User: The target is thioredoxin from Gammaproteobacteria: MSQIESLQGKEVTVLFGTWCHDSEREVPRLFKLLDQSEVDLQNLTLFAVDRKKTDPDGFAARLELQYTPTIIVSEGGQEIARIIERPLEGLATDLQSQLSP

The starting antibody Fv, with its heavy chain (HC) and light chain (LC) each numbered sequentially, is: VH: EVQLQESGPSLVKPSQTLSLTCSVTGDTNKALSLSWIRKFPGNKLEYMGYISRKGTTTYHPSLKSRISITRDTSKNQHYLQLSSVTTEDTATYYCANWGLSYWGEGTLVTVSA VL: DIVLTQSPATLSVTPGDSVSLSCRASQSIFSVLHWYQQKSHESPRLLIKYADELESGIPSRFSGSGSGTDFTLSINSVETEDFGMYFCQQNLQKPSTFGGGTKLEIK

In silico complex, binder last:
Amino acid sequence: MSQIESLQGKEVTVLFGTWCHDSEREVPRLFKLLDQSEVDLQNLTLFAVDRKKTDPDGFAARLELQYTPTIIVSEGGQEIARIIERPLEGLATDLQSQLSP
Amino acid sequence: EVQLQESGPSLVKPSQTLSLTCSVTGDTNKALSLSWIRKFPGNKLEYMGYISRKGTTTYHPSLKSRISITRDTSKNQHYLQLSSVTTEDTATYYCANWGLSYWGEGTLVTVSA
Amino acid sequence: DIVLTQSPATLSVTPGDSVSLSCRASQSIFSVLHWYQQKSHESPRLLIKYADELESGIPSRFSGSGSGTDFTLSINSVETEDFGMYFCQQNLQKPSTFGGGTKLEIK
């Protein structure tokens, strides 16, 4: 069983900084995990923020961005999981933990 | 396995709208999201845009005023419309899945008076 | 837009030679860089994802490396079927962009 099949049909939003070493590490790891899992996301949204963790449209502030990267999983427009900066035990493990009943 | 096939007219006059269809067969649930890419004479590739599984579109900024990407899930078809074409829109047009691991065969569209 | 500059524009080699193709980004794209091959009258074919991950079904003589702004596609012992165009693509920031390509041709 893929560790990330629970993302099938979910919405994923990624807030990141190109200047950010944690983003440089975690963003490609997420993309690789999505590819390896062969899930088809309802939507994937990528937002680059500046060094102050802001963007011109105020999107980061409305999502309460504190650290980069932040990965948000949503279903039906409602946030159901959030990984801030880095996972504790790995992306798949941490996401599965937050998505389990 | 997903198969993609582009279709549409091969010749379009300037100022008209270029309209293409991408037909999806095989594992069609893996191609609800789809990208359009074109290759100009001289081997330059341009990512034109895509439509997500939700139906949200993202377009290349230079094309945003002229491009429309839509789909009909009941027909397993995606559509590209590019309005107000010029000779500079002459290219081979491809559809591809979101990850660009499956590409259509491509269709050459020539814009000429 | 993130500009990807590929060099050289053309590389003429004899089968059996080993070669390296360069792709340089105008700003960091992490490792979100993919490589494609396109032969005459064919569609592009994905070779490598995320700078260094070989796509299933692609011969092991292909490899990739790099992160940030400087990336390399290597072919160890070029075979006759390897001649054609090679493109890099970044998919970190919208719009996604391609490099101008390197033509690998027989000497």

Advisor: All structures and shifts in binding here are computed by a model of the interface, not measured.

User: The first trial is HC S52->L / LC S31->D / LC Y50->D. What do these replace?

Advisor: HC S52 rests against target N43, and LC S31 grazes target P28. LC Y50, in CDR-L2, lies on the target's helical F31, K32 and D35, hydrogen-bonding to D35. Predicted binding is far weaker, with no reliable pose. Replacing the ring with an acid beside target D35 may cause repulsion, though no change is isolated.

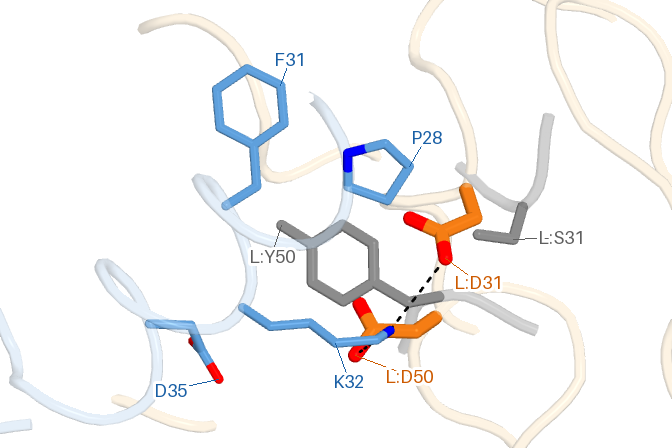
LC Y50->D and LC S31->D near target P28, F31, K32 and D35, with old side chains gray, new ones orange and target residues blue. In every panel, a dashed line is a polar contact in that particular model; a bond that most other predictions lack is treated as absent in the text.

User: What about HC K54->Q / LC Y50->I / LC L92->Q, again from the start?

Advisor: HC K54 forms a salt bridge with target E11 and contacts Q42 and N43, LC Y50 covers the helix, and LC L92 touches target F16. Predicted affinity decreases sharply, and the model cannot place the antibody with confidence. Losing a charge, a ring and a hydrophobic contact together may be too much.

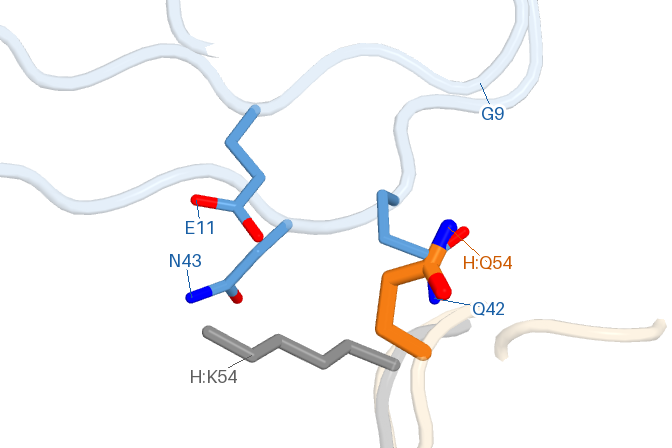
HC K54->Q overlaid on the earlier design's pose, near target G9, E11, Q42 and N43.

User: Neither HC G99 nor LC K94 has a lasting target contact. How does HC G99->R / LC K94->S fare?

Advisor: The pair is computed to be favorable and becomes the running best. HC R99, in CDR-H3, forms a salt bridge with target D35, while LC S94 makes no steady contact. The new charge pair is the likely reason, although the two changes are not tested separately.

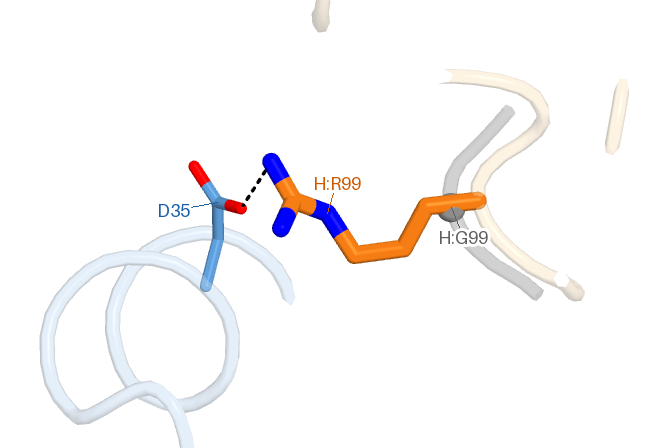
HC G99->R beside target D35.

User: On that design, what does HC W98->Y / LC L92->F do?

Advisor: HC W98 sits against target L44, and LC L92, in CDR-L3, touches only target F16. Predicted affinity increases greatly, and both changes carry forward. HC Y98 lies against target D35 and E38, while LC F92 reaches target F16, F31 and L46, probably filling that hydrophobic patch better than leucine. The pose shifts: HC S33 and HC S52 gain hydrogen bonds to target E38 and D40 respectively, and HC R53 gives up its salt bridge to D40.

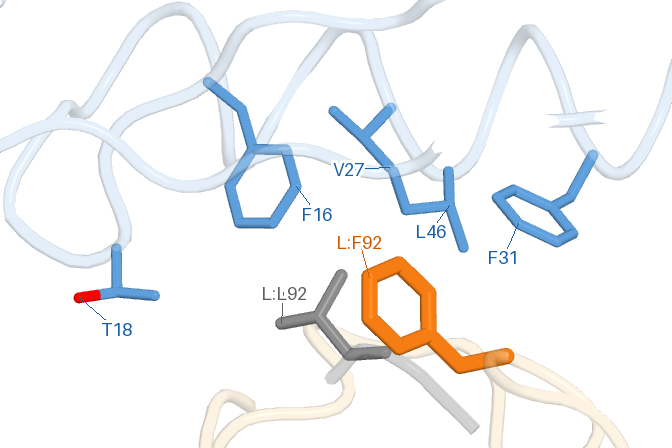
LC L92->F among target F16, T18, V27, F31 and L46.

User: Next is HC K54->T / HC R99->L / LC F30->L.

Advisor: HC K54 now touches target Q8, and HC R99 bonds to target E38 and the D35 backbone. LC F30, in CDR-L1, spans target F16, T18, S23, E24, V27 and P28. Predicted binding is weaker than for the running best. HC T54 gains a hydrogen bond to target D40, but HC L99 merely rests on D35, and LC L30 keeps only F16, V27 and P28. The lost salt bridge is one plausible cost.

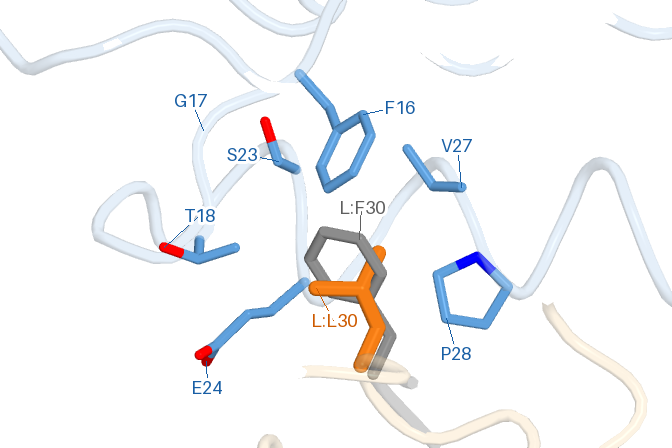
LC F30->L near target F16, T18, S23, E24, V27 and P28.

User: HC R53 lies against target E38, and HC Y98 against D35 and E38. What happens with HC R53->P / HC Y98->M?

Advisor: This is computed to be strongly unfavorable. Neither new residue holds a target contact, HC S33 loses its hydrogen bond to target E38, and HC R99 switches its salt bridge from E38 to D35. The grip around E38 seems to unravel.

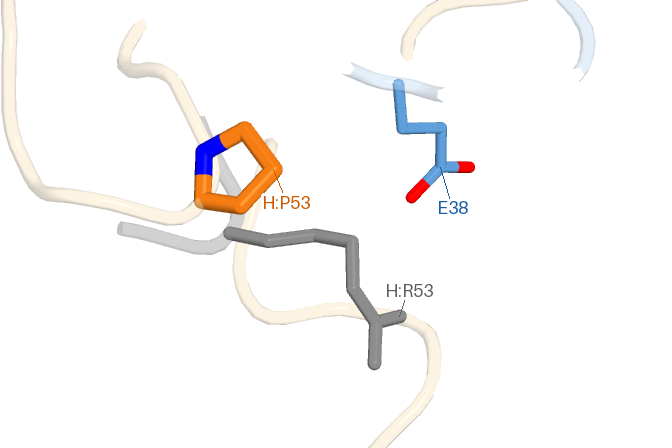
HC R53->P beside target E38.

User: And HC Y98->M / LC S31->Y?

Advisor: HC Y98 covers target D35 and E38, while LC S31 only brushes target P28. Predicted affinity decreases steeply. LC Y31 settles onto P28, but HC M98 again has no stable contact, and HC T56 loses its hydrogen bond to target D40. Methionine features in two large losses, suggesting that its flexible chain cannot replace the ring.

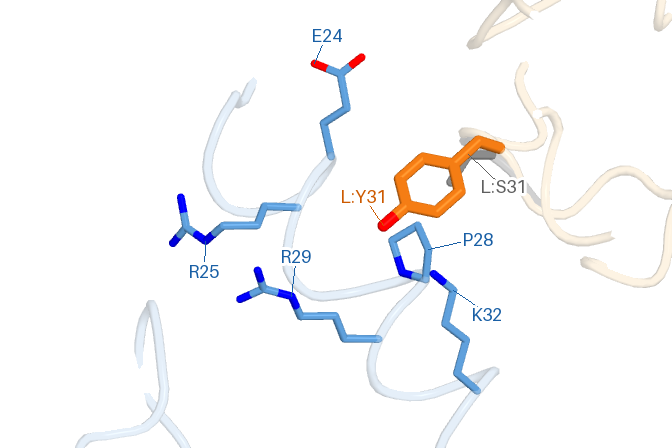
LC S31->Y near target E24, R25, P28, R29 and K32.

User: How about HC R53->T / HC T56->R / LC Y50->F?

Advisor: HC R53 contacts target E38, and HC T56 hydrogen-bonds to target D40. LC Y50 sits on target F31 and K32, hydrogen-bonding to D35 and the F31 backbone. Predicted binding is weaker. HC T53 scarcely reaches E38, although HC R56 adds bonds to the backbone of target L41 and Q42. LC F50 stays on the helix but loses both hydrogen bonds, so the hydroxyl may matter.

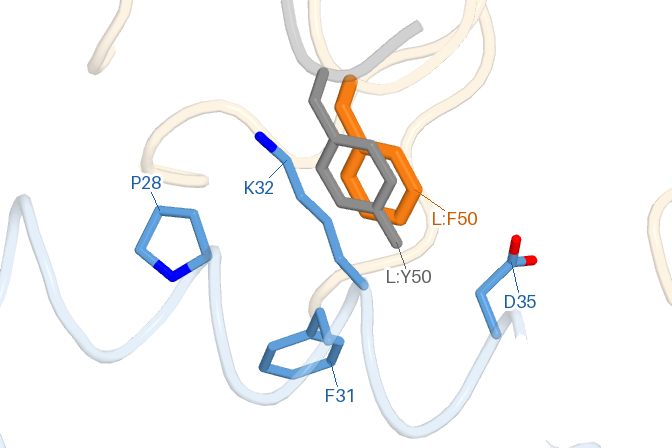
LC Y50->F against target P28, F31, K32 and D35.

User: HC T56 bonds to target D40, LC S31 skims target P28, and LC Y50 holds the helix. What of HC T56->I / LC S31->H / LC Y50->L?

Advisor: Predicted affinity decreases greatly, and no dependable pose emerges. Isoleucine and leucine lack the hydroxyls that bond to target D40 and D35, which could explain it, but there are no trustworthy contacts to check.

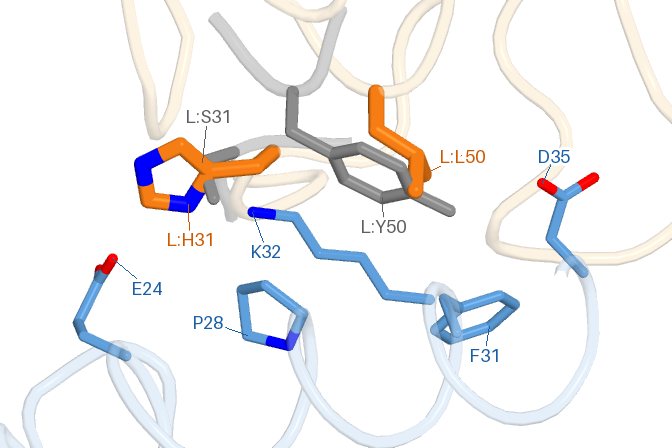
LC Y50->L and LC S31->H near target E24, P28, F31, K32 and D35.

User: What does LC Y50->D / LC N91->F give?

Advisor: LC Y50 lies over target F31 and K32 and bonds to D35, while LC N91 lightly touches target F31 and D35. The pair is computed to be highly unfavorable, and the pose is uncertain. Every variant so far without a ring at LC 50 lacks a reliable pose, which suggests that the ring anchors the antibody.

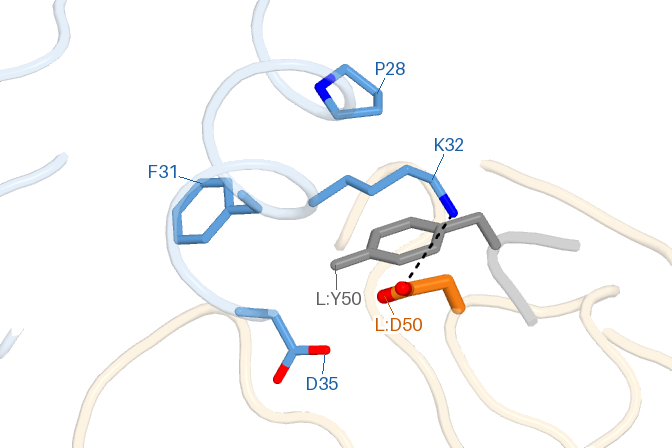
LC Y50->D near target P28, F31, K32 and D35.

User: LC F30 spreads across the target's F16, T18 and nearby helix, and LC Q93 has no steady contact. What about LC F30->L / LC Q93->Y?

Advisor: Predicted affinity is essentially unchanged, so the running best stands. LC L30 retains target F16, V27 and P28, and LC Y93 reaches target L46. Either those hydrophobic contacts are most of what LC 30 needs, or the tyrosine offsets a loss.

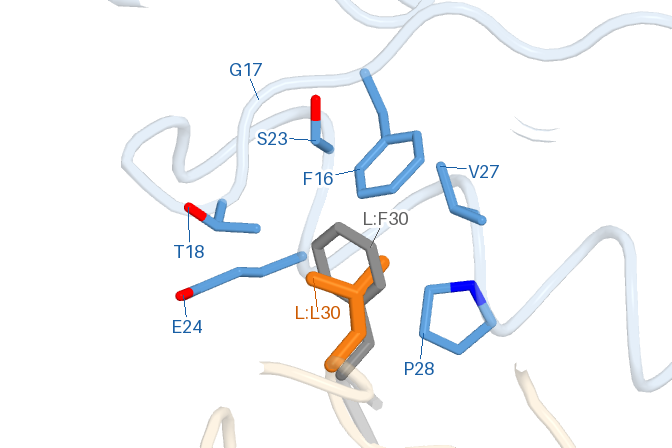
LC F30->L beside target F16, T18, S23, E24, V27 and P28.

User: And HC S52->K / LC F30->H?

Advisor: HC S52, in CDR-H2, hydrogen-bonds to target D40, and LC F30 covers the patch around target F16, V27 and P28. Predicted binding is much weaker. HC K52 gains a salt bridge to D40 and LC H30 a hydrogen bond to target E24, but LC Y50 loses its hold on target F31. Lysine may crowd the D40 loop, or histidine may be too polar for the patch.

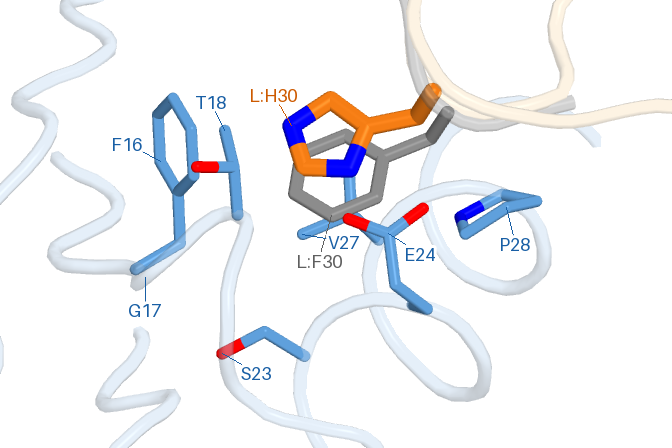
LC F30->H near target F16, T18, S23, E24, V27 and P28.

User: What follows from HC Y98->P / LC Y50->W / LC F92->L?

Advisor: HC Y98 rests on target D35 and E38, LC Y50 grips target F31, K32 and D35, and LC F92 meets target F16, F31 and L46. The set is computed to be very unfavorable. The pose shifts, HC P98 has no lasting contact, LC W50 loses the tyrosine's hydrogen bonds, and LC L92 keeps only F16. All three sites may contribute.

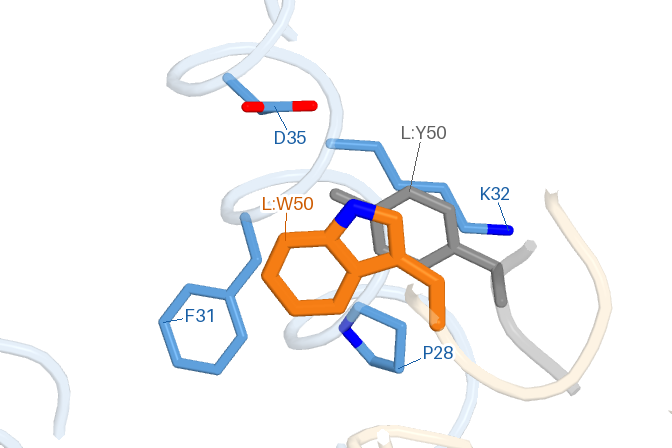
LC Y50->W against target P28, F31, K32 and D35.

User: HC S52 and HC T56 both hydrogen-bond to target D40, while LC Q93 makes no regular contact. How does HC S52->G / HC T56->S / LC Q93->Y do?

Advisor: Predicted affinity increases, making this the running best. HC G52 hardly touches D40, but HC S56 bonds to it through both side chain and backbone, and the backbones of HC R53 and HC K54 join in. LC Y93 only grazes target F16 and L46. Smaller side chains probably let CDR-H2 close around D40, though no change can be credited alone.

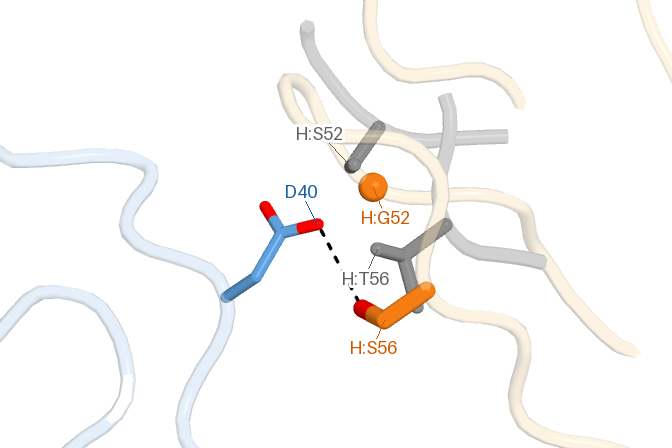
HC T56->S and HC S52->G around target D40.

User: From there, what about LC F92->L / LC Y93->S?

Advisor: LC F92 now nestles among target F16, V27, F31 and L46, with LC Y93 at the edge. Predicted binding is far weaker. LC L92 just brushes V27 and L46, LC S93 has no steady contact, and HC R53 loses its bonds to target E5 and E38. Leucine again appears too small for this patch.

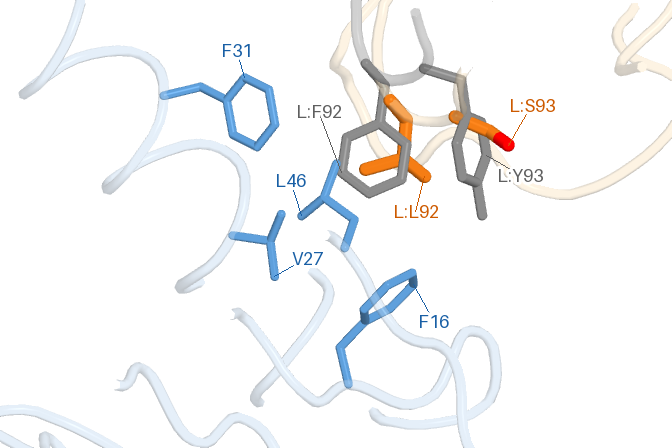
LC F92->L and LC Y93->S near target F16, V27, F31 and L46.

User: Next is HC G52->R / HC Y98->L / LC S28->L.

Advisor: HC G52 is just within reach of target D40, HC Y98 lies on target D35 and E38, and LC S28 touches target T18. Predicted affinity decreases markedly. LC L28 keeps T18 and HC R52 presses on D40, but HC L98 loses both contacts, and the backbones of HC G55 and HC S56 release D40. Crowding at HC 52 and the missing ring are both plausible causes.

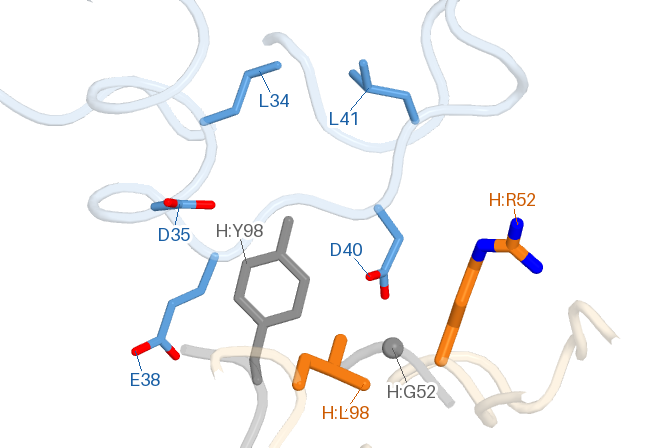
HC Y98->L and HC G52->R near target L34, D35, E38, D40 and L41.

User: LC S28 touches target T18, and LC F92 contacts target F16, V27, F31 and L46. What does LC S28->N / LC F92->Y do?

Advisor: It is computed to be strongly unfavorable. Both new residues keep the same partners, while hydrogen bonds from the HC S56 backbone to target D40 and from LC S67 to target E24 disappear. The contacts do not clearly explain so large a drop, though burying a hydroxyl among hydrophobic residues could be costly.

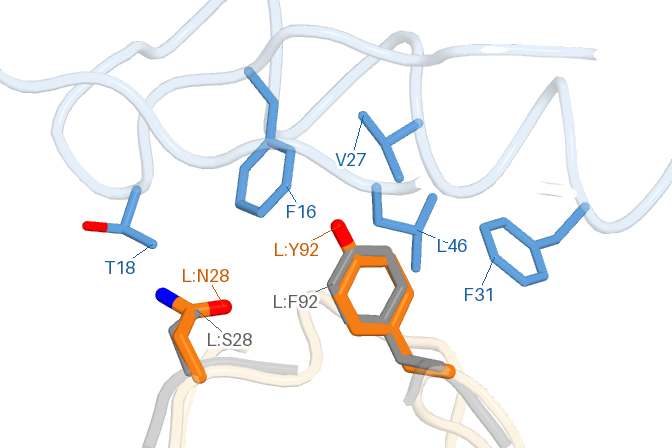
LC F92->Y and LC S28->N near target F16, T18, V27, F31 and L46.

User: Which design is best overall?

Advisor: It carries HC S52->G / HC T56->S / HC W98->Y / HC G99->R / LC L92->F / LC Q93->Y / LC K94->S. Its predicted binding is far stronger than the starting design's, and its interface is modelled with confidence.

Its sequence is: VH: EVQLQESGPSLVKPSQTLSLTCSVTGDTNKALSLSWIRKFPGNKLEYMGYIGRKGSTTYHPSLKSRISITRDTSKNQHYLQLSSVTTEDTATYYCANYRLSYWGEGTLVTVSA VL: DIVLTQSPATLSVTPGDSVSLSCRASQSIFSVLHWYQQKSHESPRLLIKYADELESGIPSRFSGSGSGTDFTLSINSVETEDFGMYFCQQNFYSPSTFGGGTKLEIK

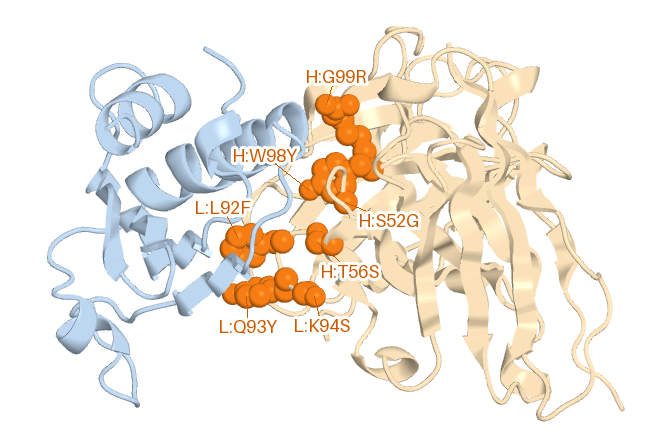
The whole final complex, with the target pale blue, the binder pale orange and side chains that differ from the start as orange spheres.

User: What does this target want from a binder?

Advisor: The predictions favor hydrophobic rings on the target's F16, V27, F31 and L46 patch: phenylalanine at LC 92, and at LC 30 beside it, where leucine may be tolerated. They favor tyrosine at LC 50, lying on target F31 and K32 and hydrogen-bonding to D35.

On the acidic side, they favor tyrosine at HC 98 against target D35 and E38, with arginines at HC 99 and HC 53 pairing with target E38 and E5 respectively. Target D40 appears best held by the CDR-H2 backbone, with glycine at HC 52 and serine at HC 56.

Since the changes come in groups, the cautions are inferences: avoid replacing either tyrosine, adding bulk at HC 52, shrinking LC 92, or putting polar groups at LC 30 or LC 92. A new salt bridge or hydrogen bond does not ensure stronger predicted binding when these contacts suffer.